Student: Which surface does the binder cover? The target is a cyanobacterial plasmid stabilization system protein: MAKLIWSFPAKADLDRHYYYLAAHEPSAARKAIKAISKAAKRLASMPYLGAVLEEKSSLRKWPVSFGKYGYVIHYTVTNNAVVIDAVYHGREERSY

The starting binder is a nanobody: EVQLVESGGGLVQAGGSLRLSCVASGITSISREMAWYRQPPGNERDWVATIIDGLTFYADSVKGRFTVSRDNAKNTLYLQMNSLEPEDTATYYCWDHKHRIWGQGTLVTVSS

Tutor: Mainly a helical face running from the target's Phe8 to His24, with nonpolar patches on either side of the charged Asp13 and Arg16, plus a neighboring strand. Numbering is sequential along each chain, not an antibody scheme. All structures and outcomes here are computed predictions, untested by experiment.

Student: With the starting design as the reference, what does Phe57Leu in the binder's CDR2 do?

Tutor: It is predicted to weaken binding greatly. Phe57 lies against the target's Tyr20 and Ala23, and with leucine no reliable pose emerges. A branched side chain probably cannot replace the ring's broad, flat surface.

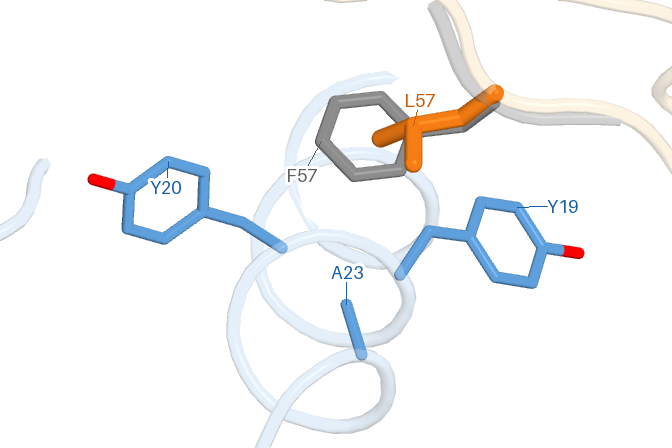
Phe57Leu laid onto the earlier pose near the target's Tyr19, Tyr20 and Ala23, with the old side chain gray, the new orange and target residues blue. Here and below, any dashes link polar atoms that lie close in one sampled model; the discussion ignores those that don't recur across predictions.

Student: And Leu55Phe/Phe57Leu, both in CDR2?

Tutor: The calculation strongly disfavors the pair. The binder's Leu55 only grazes the target's Tyr20, and a ring there does not make up for losing Phe57: the pose remains uncertain.

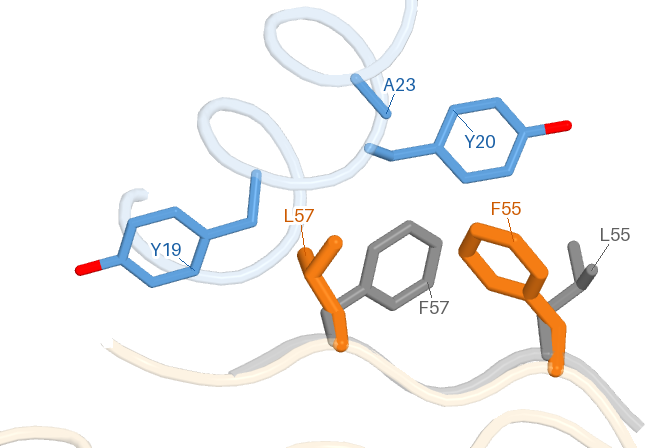
Leu55Phe/Phe57Leu laid onto the earlier pose, beside the target's Tyr19, Tyr20 and Ala23.

Student: What about Trp95Met in CDR3?

Tutor: That variant is predicted to bind far more weakly. Trp95 covers the target's Phe8, Pro9 and Ala12. Methionine yields no dependable pose, perhaps because it is too slender for this nonpolar patch.

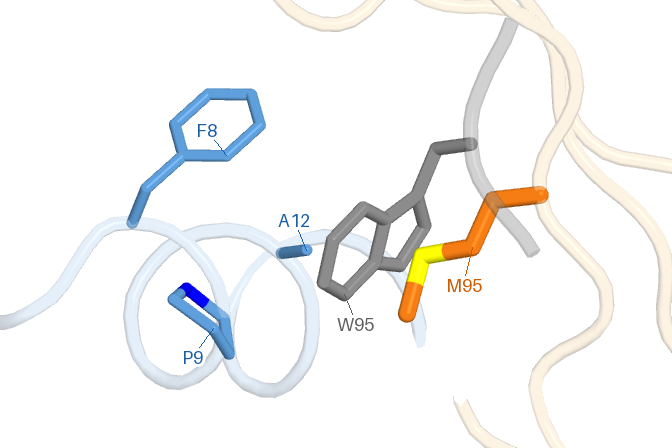
Trp95Met with the target's Phe8, Pro9 and Ala12.

Student: How does Glu33Asp in CDR1 fare?

Tutor: It is expected to enhance affinity, and becomes the reference. Glu33 forms a salt bridge with the target's Arg16 but sits near its like-charged Glu92. The shorter aspartate still rests against Arg16, with neither charge interaction evident, while the binder's Ile52 gains contact with the target's Tyr20. That added packing may contribute.

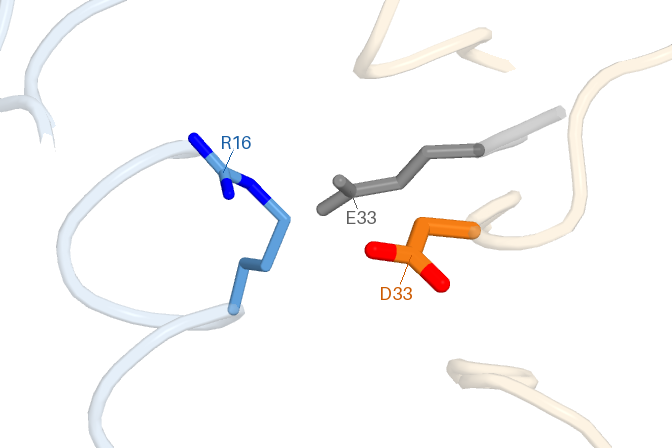
Glu33Asp beside the target's Arg16.

Student: What happens with Lys98Gly in CDR3?

Tutor: Predicted binding is essentially unchanged, so the reference stays. Neither lysine nor glycine makes a lasting contact with the target.

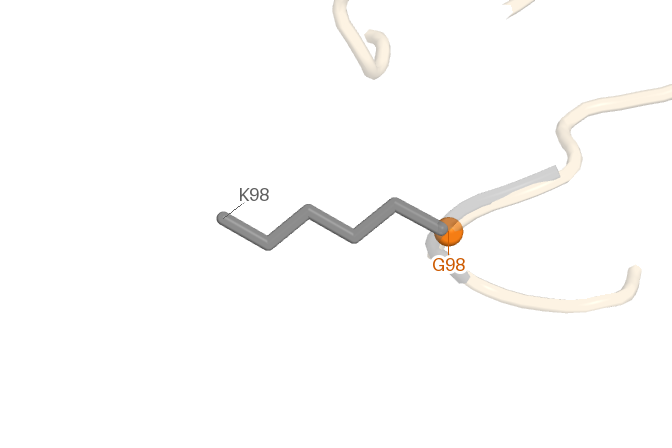
Lys98Gly, with no target residue near enough to draw.

Student: And Leu55Ser/Trp95Tyr?

Tutor: Together they are expected to reduce affinity, and the pose is unreliable. In the reference, Leu55 just brushes the target's Ala23, while Trp95 spans its Phe8, Pro9 and Ala12. Tyrosine's smaller ring may cover less, but serine could share the blame.

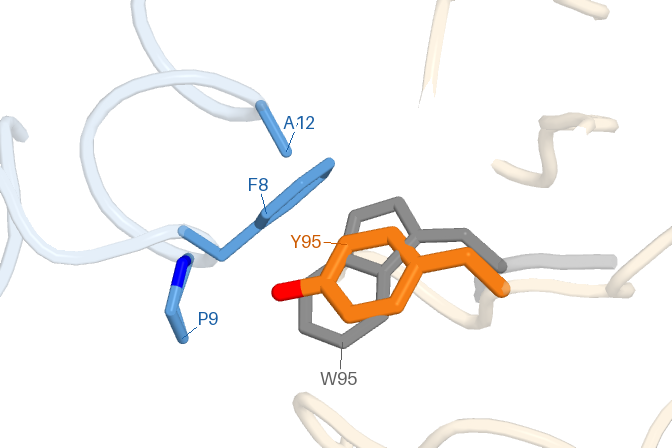
Trp95Tyr against the target's Phe8, Pro9 and Ala12.

Student: What of Phe57Met/Arg100Lys, in CDR2 and CDR3?

Tutor: This is predicted to destabilize the complex severely, leaving no trustworthy pose. Phe57 now rests on the target's Tyr19 and Ala23. The binder's Arg100, though near the like-charged target Arg16, forms a salt bridge with Asp13 and a hydrogen bond to the Pro9 backbone. Lysine keeps the charge with fewer hydrogen-bond donors, but either replacement could be responsible.

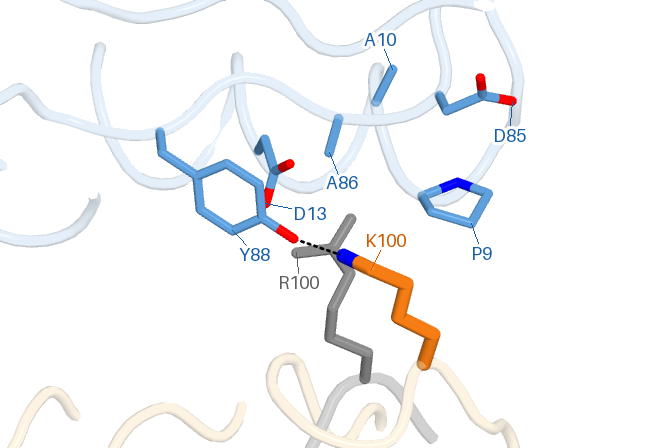
Arg100Lys near the target's Pro9, Asp13, Asp85 and Tyr88.

Student: And Arg100Ile alone?

Tutor: A large drop in affinity is expected, with no settled pose. Isoleucine can neither pair with the target's Asp13 nor donate a side-chain hydrogen bond to Pro9, which suggests these polar links matter.

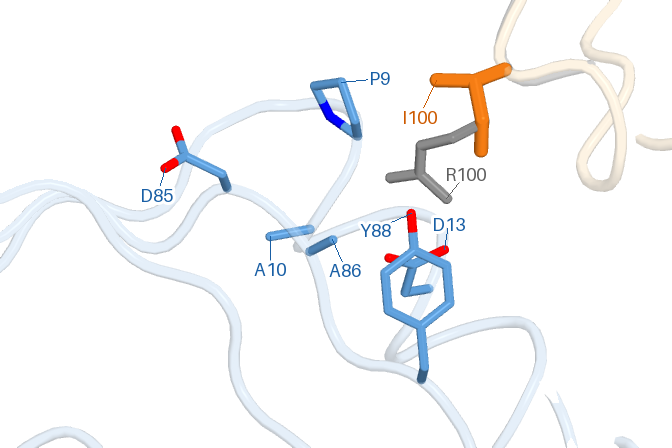
Arg100Ile laid onto the earlier pose, near the target's Pro9, Asp13 and Tyr88.

Student: How about Phe57Met/Arg100Tyr?

Tutor: It is heavily disfavored by the calculation, and its placement is uncertain. Tyrosine can hydrogen-bond but offers no positive charge to the target's Asp13, and methionine removes the ring from its Tyr19 and Ala23. The two effects cannot be separated.

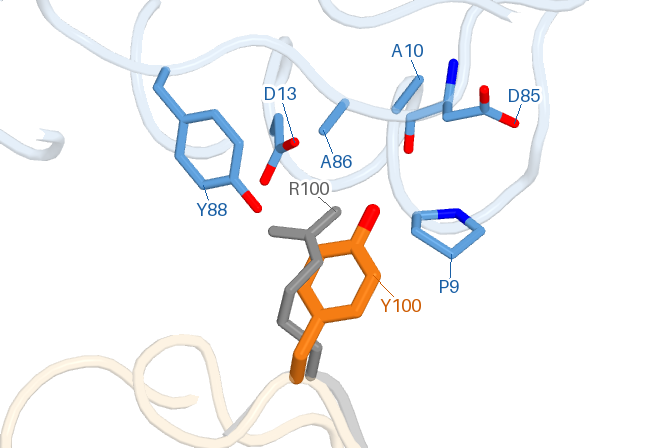
Arg100Tyr laid onto the earlier pose, near the target's Pro9, Asp13 and Tyr88.

Student: What does Asp33Tyr do?

Tutor: It is predicted to weaken binding sharply. Asp33 fits against the target's Arg16, whereas tyrosine gives no credible pose. Its bulk, the lost negative charge, or both may be the cause.

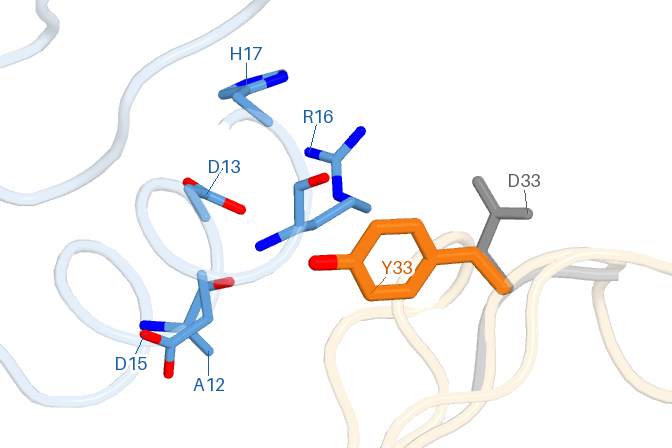
Asp33Tyr laid onto the earlier pose, near the target's Asp13, Asp15 and Arg16.

Student: And His97Phe/Lys98Gly in CDR3?

Tutor: This variant is predicted to bind much more tightly, and both replacements enter the reference. His97 touches the target's Ala12 and Arg16, hydrogen-bonding to the latter. Phenylalanine gives up that bond but packs against Ala12, Asp13 and Arg16. Gly98 still contacts nothing on the target and makes little difference alone, so Phe97 probably drives the gain.

Elsewhere, the binder's Arg100 gains a hydrogen bond to the target's Tyr88. In the framework, Tyr37 loses contact with the target's Ala12 and Asp15, and Trp47 with Asp15.

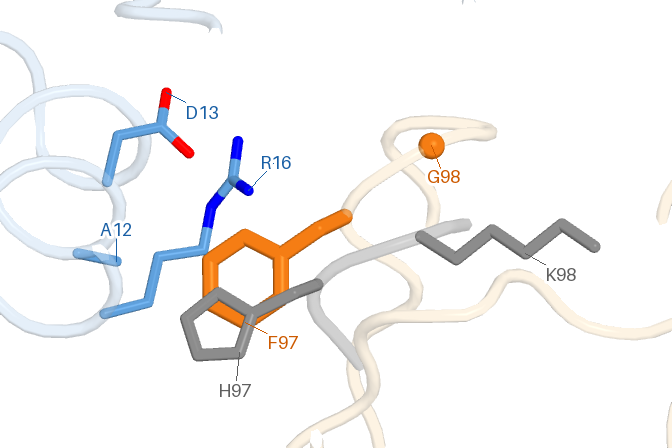
His97Phe/Lys98Gly with the target's Ala12, Asp13 and Arg16.

Student: From there, what about Leu55Gly/Arg100Leu?

Tutor: The pair is expected to reduce affinity greatly, and no clear pose emerges. Glycine has no side chain to replace Leu55 on the target's Tyr20. Leucine cannot reproduce Arg100's salt bridge to the target's Asp13 or its hydrogen bond to Tyr88. Either loss could matter.

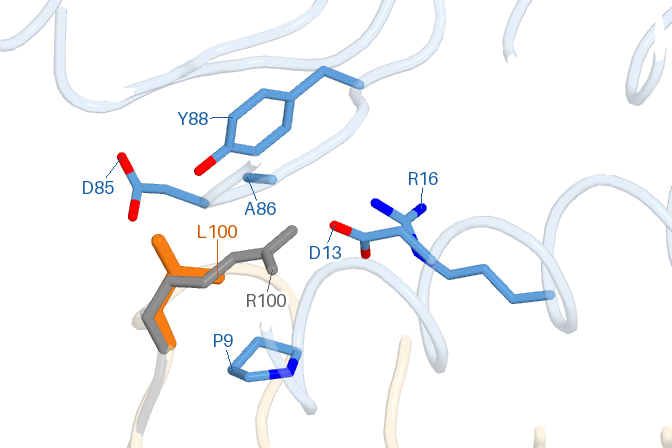
Arg100Leu laid onto the earlier pose, near the target's Asp13, Arg16 and Tyr88.

Student: And Asp33Ser/Phe97Trp?

Tutor: The calculation disfavors it by a wide margin, without a convincing pose. In this reference Asp33 does form a salt bridge with the target's Arg16, despite lying near Glu92, and serine would lose it. Tryptophan may also be too large for Phe97's place against the target's Ala12, Asp13 and Arg16. Neither is tested alone.

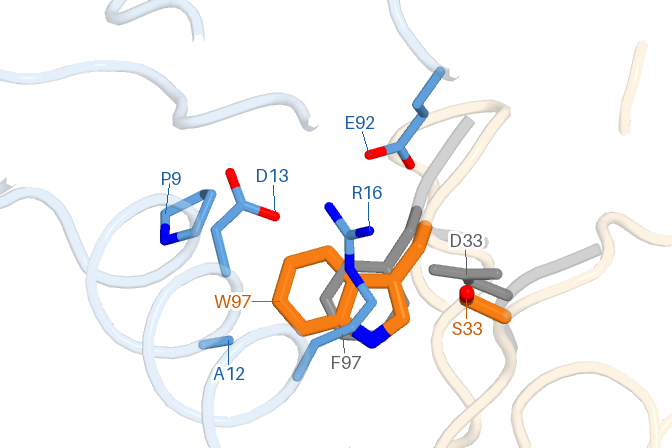
Asp33Ser/Phe97Trp among the target's Ala12, Asp13, Arg16 and Glu92.

Student: How does Phe57His fare?

Tutor: Much weaker binding is predicted. Histidine keeps the contact with the target's Tyr19 but loses Ala23. Together with the leucine result, this suggests the site needs a side chain that is both flat and nonpolar.

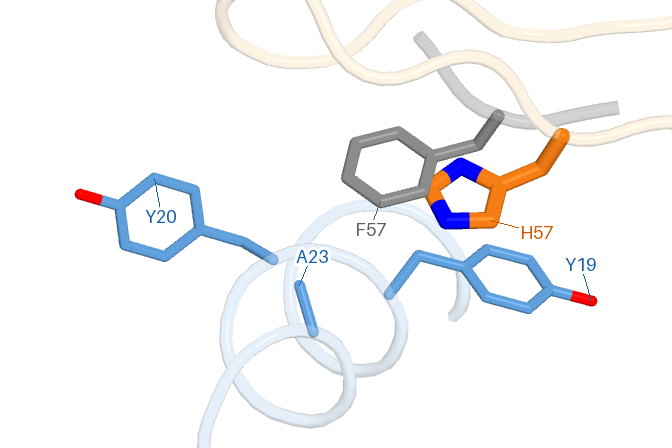
Phe57His beside the target's Tyr19, Tyr20 and Ala23.

Student: What about Arg100Asn?

Tutor: It is predicted to destabilize the complex markedly. Arg100 engages the target's Asp13 and Tyr88, whereas asparagine holds no stable contact and the binder adopts a different pose. Polarity without reach or charge appears insufficient.

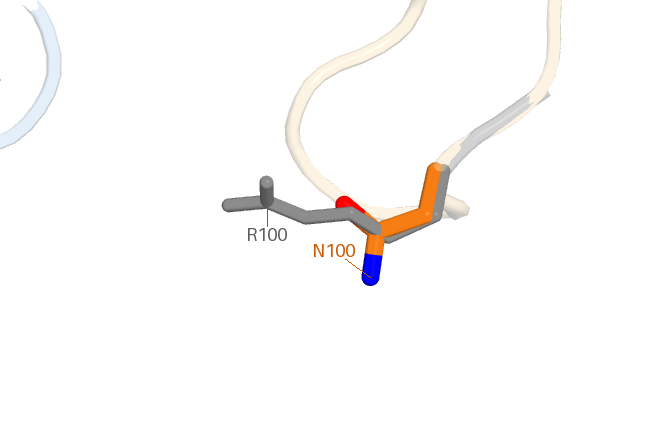
Arg100Asn, with the old binder laid onto the new pose and no target residue near enough to draw.

Student: And Ile52Phe/Leu55Val in CDR2?

Tutor: Affinity is expected to fall steeply, and the pose becomes doubtful. Ile52 nestles against the target's Arg16 and Tyr20, with Leu55 also on Tyr20. Phenylalanine might crowd that spot and valine might fall short of it, but their shares are unknown.

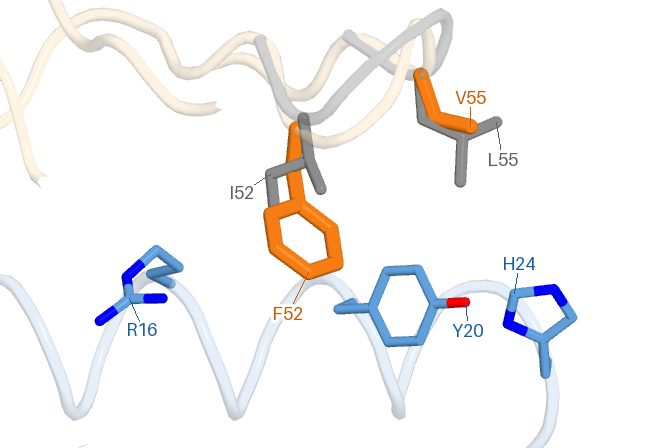
Ile52Phe/Leu55Val near the target's Arg16, Tyr20 and His24.

Student: Which design comes out best overall?

Tutor: The one carrying Glu33Asp/His97Phe/Lys98Gly. It is predicted to bind much more tightly than the start, though confidence in its interface is only moderate. Its sequence is: EVQLVESGGGLVQAGGSLRLSCVASGITSISRDMAWYRQPPGNERDWVATIIDGLTFYADSVKGRFTVSRDNAKNTLYLQMNSLEPEDTATYYCWDFGHRIWGQGTLVTVSS

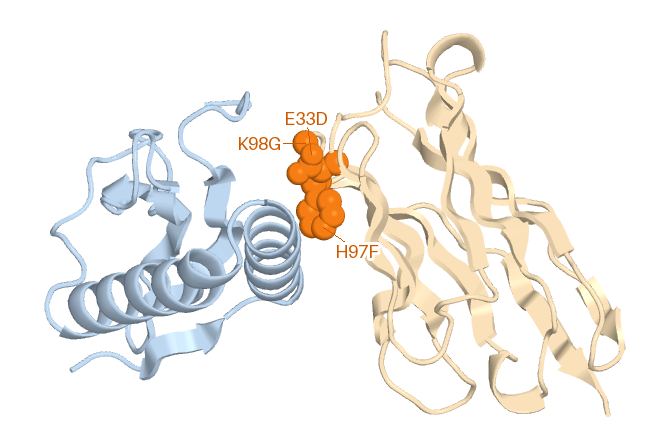
The whole final complex, with the target pale blue, the binder pale orange and side chains that differ from the start as orange spheres.

Student: So what does this target want from a binder?

Tutor: The predictions favor nonpolar packing along the helix, with charged partners for the target's Asp13 and Arg16. At one end, the binder's Trp95 covers the target's Pro9, while framework Tyr37, Arg45 and Trp102 meet its Phe8. At the other, the binder's Phe57 covers Tyr19 and Ala23, Trp47 adds to Tyr19, and Ile52 and Leu55 rest on Tyr20.

In the middle, they favor phenylalanine at binder position 97, over the target's Ala12, Asp13 and Arg16, and a short acid at 33, facing Arg16. Binder position 100 does best with arginine, reaching the target's Asp13 and Tyr88, while 98 accepts lysine or glycine.

The calculation argues against leucine or histidine at binder position 57, methionine at 95, tyrosine at 33, and shorter, uncharged side chains at 100.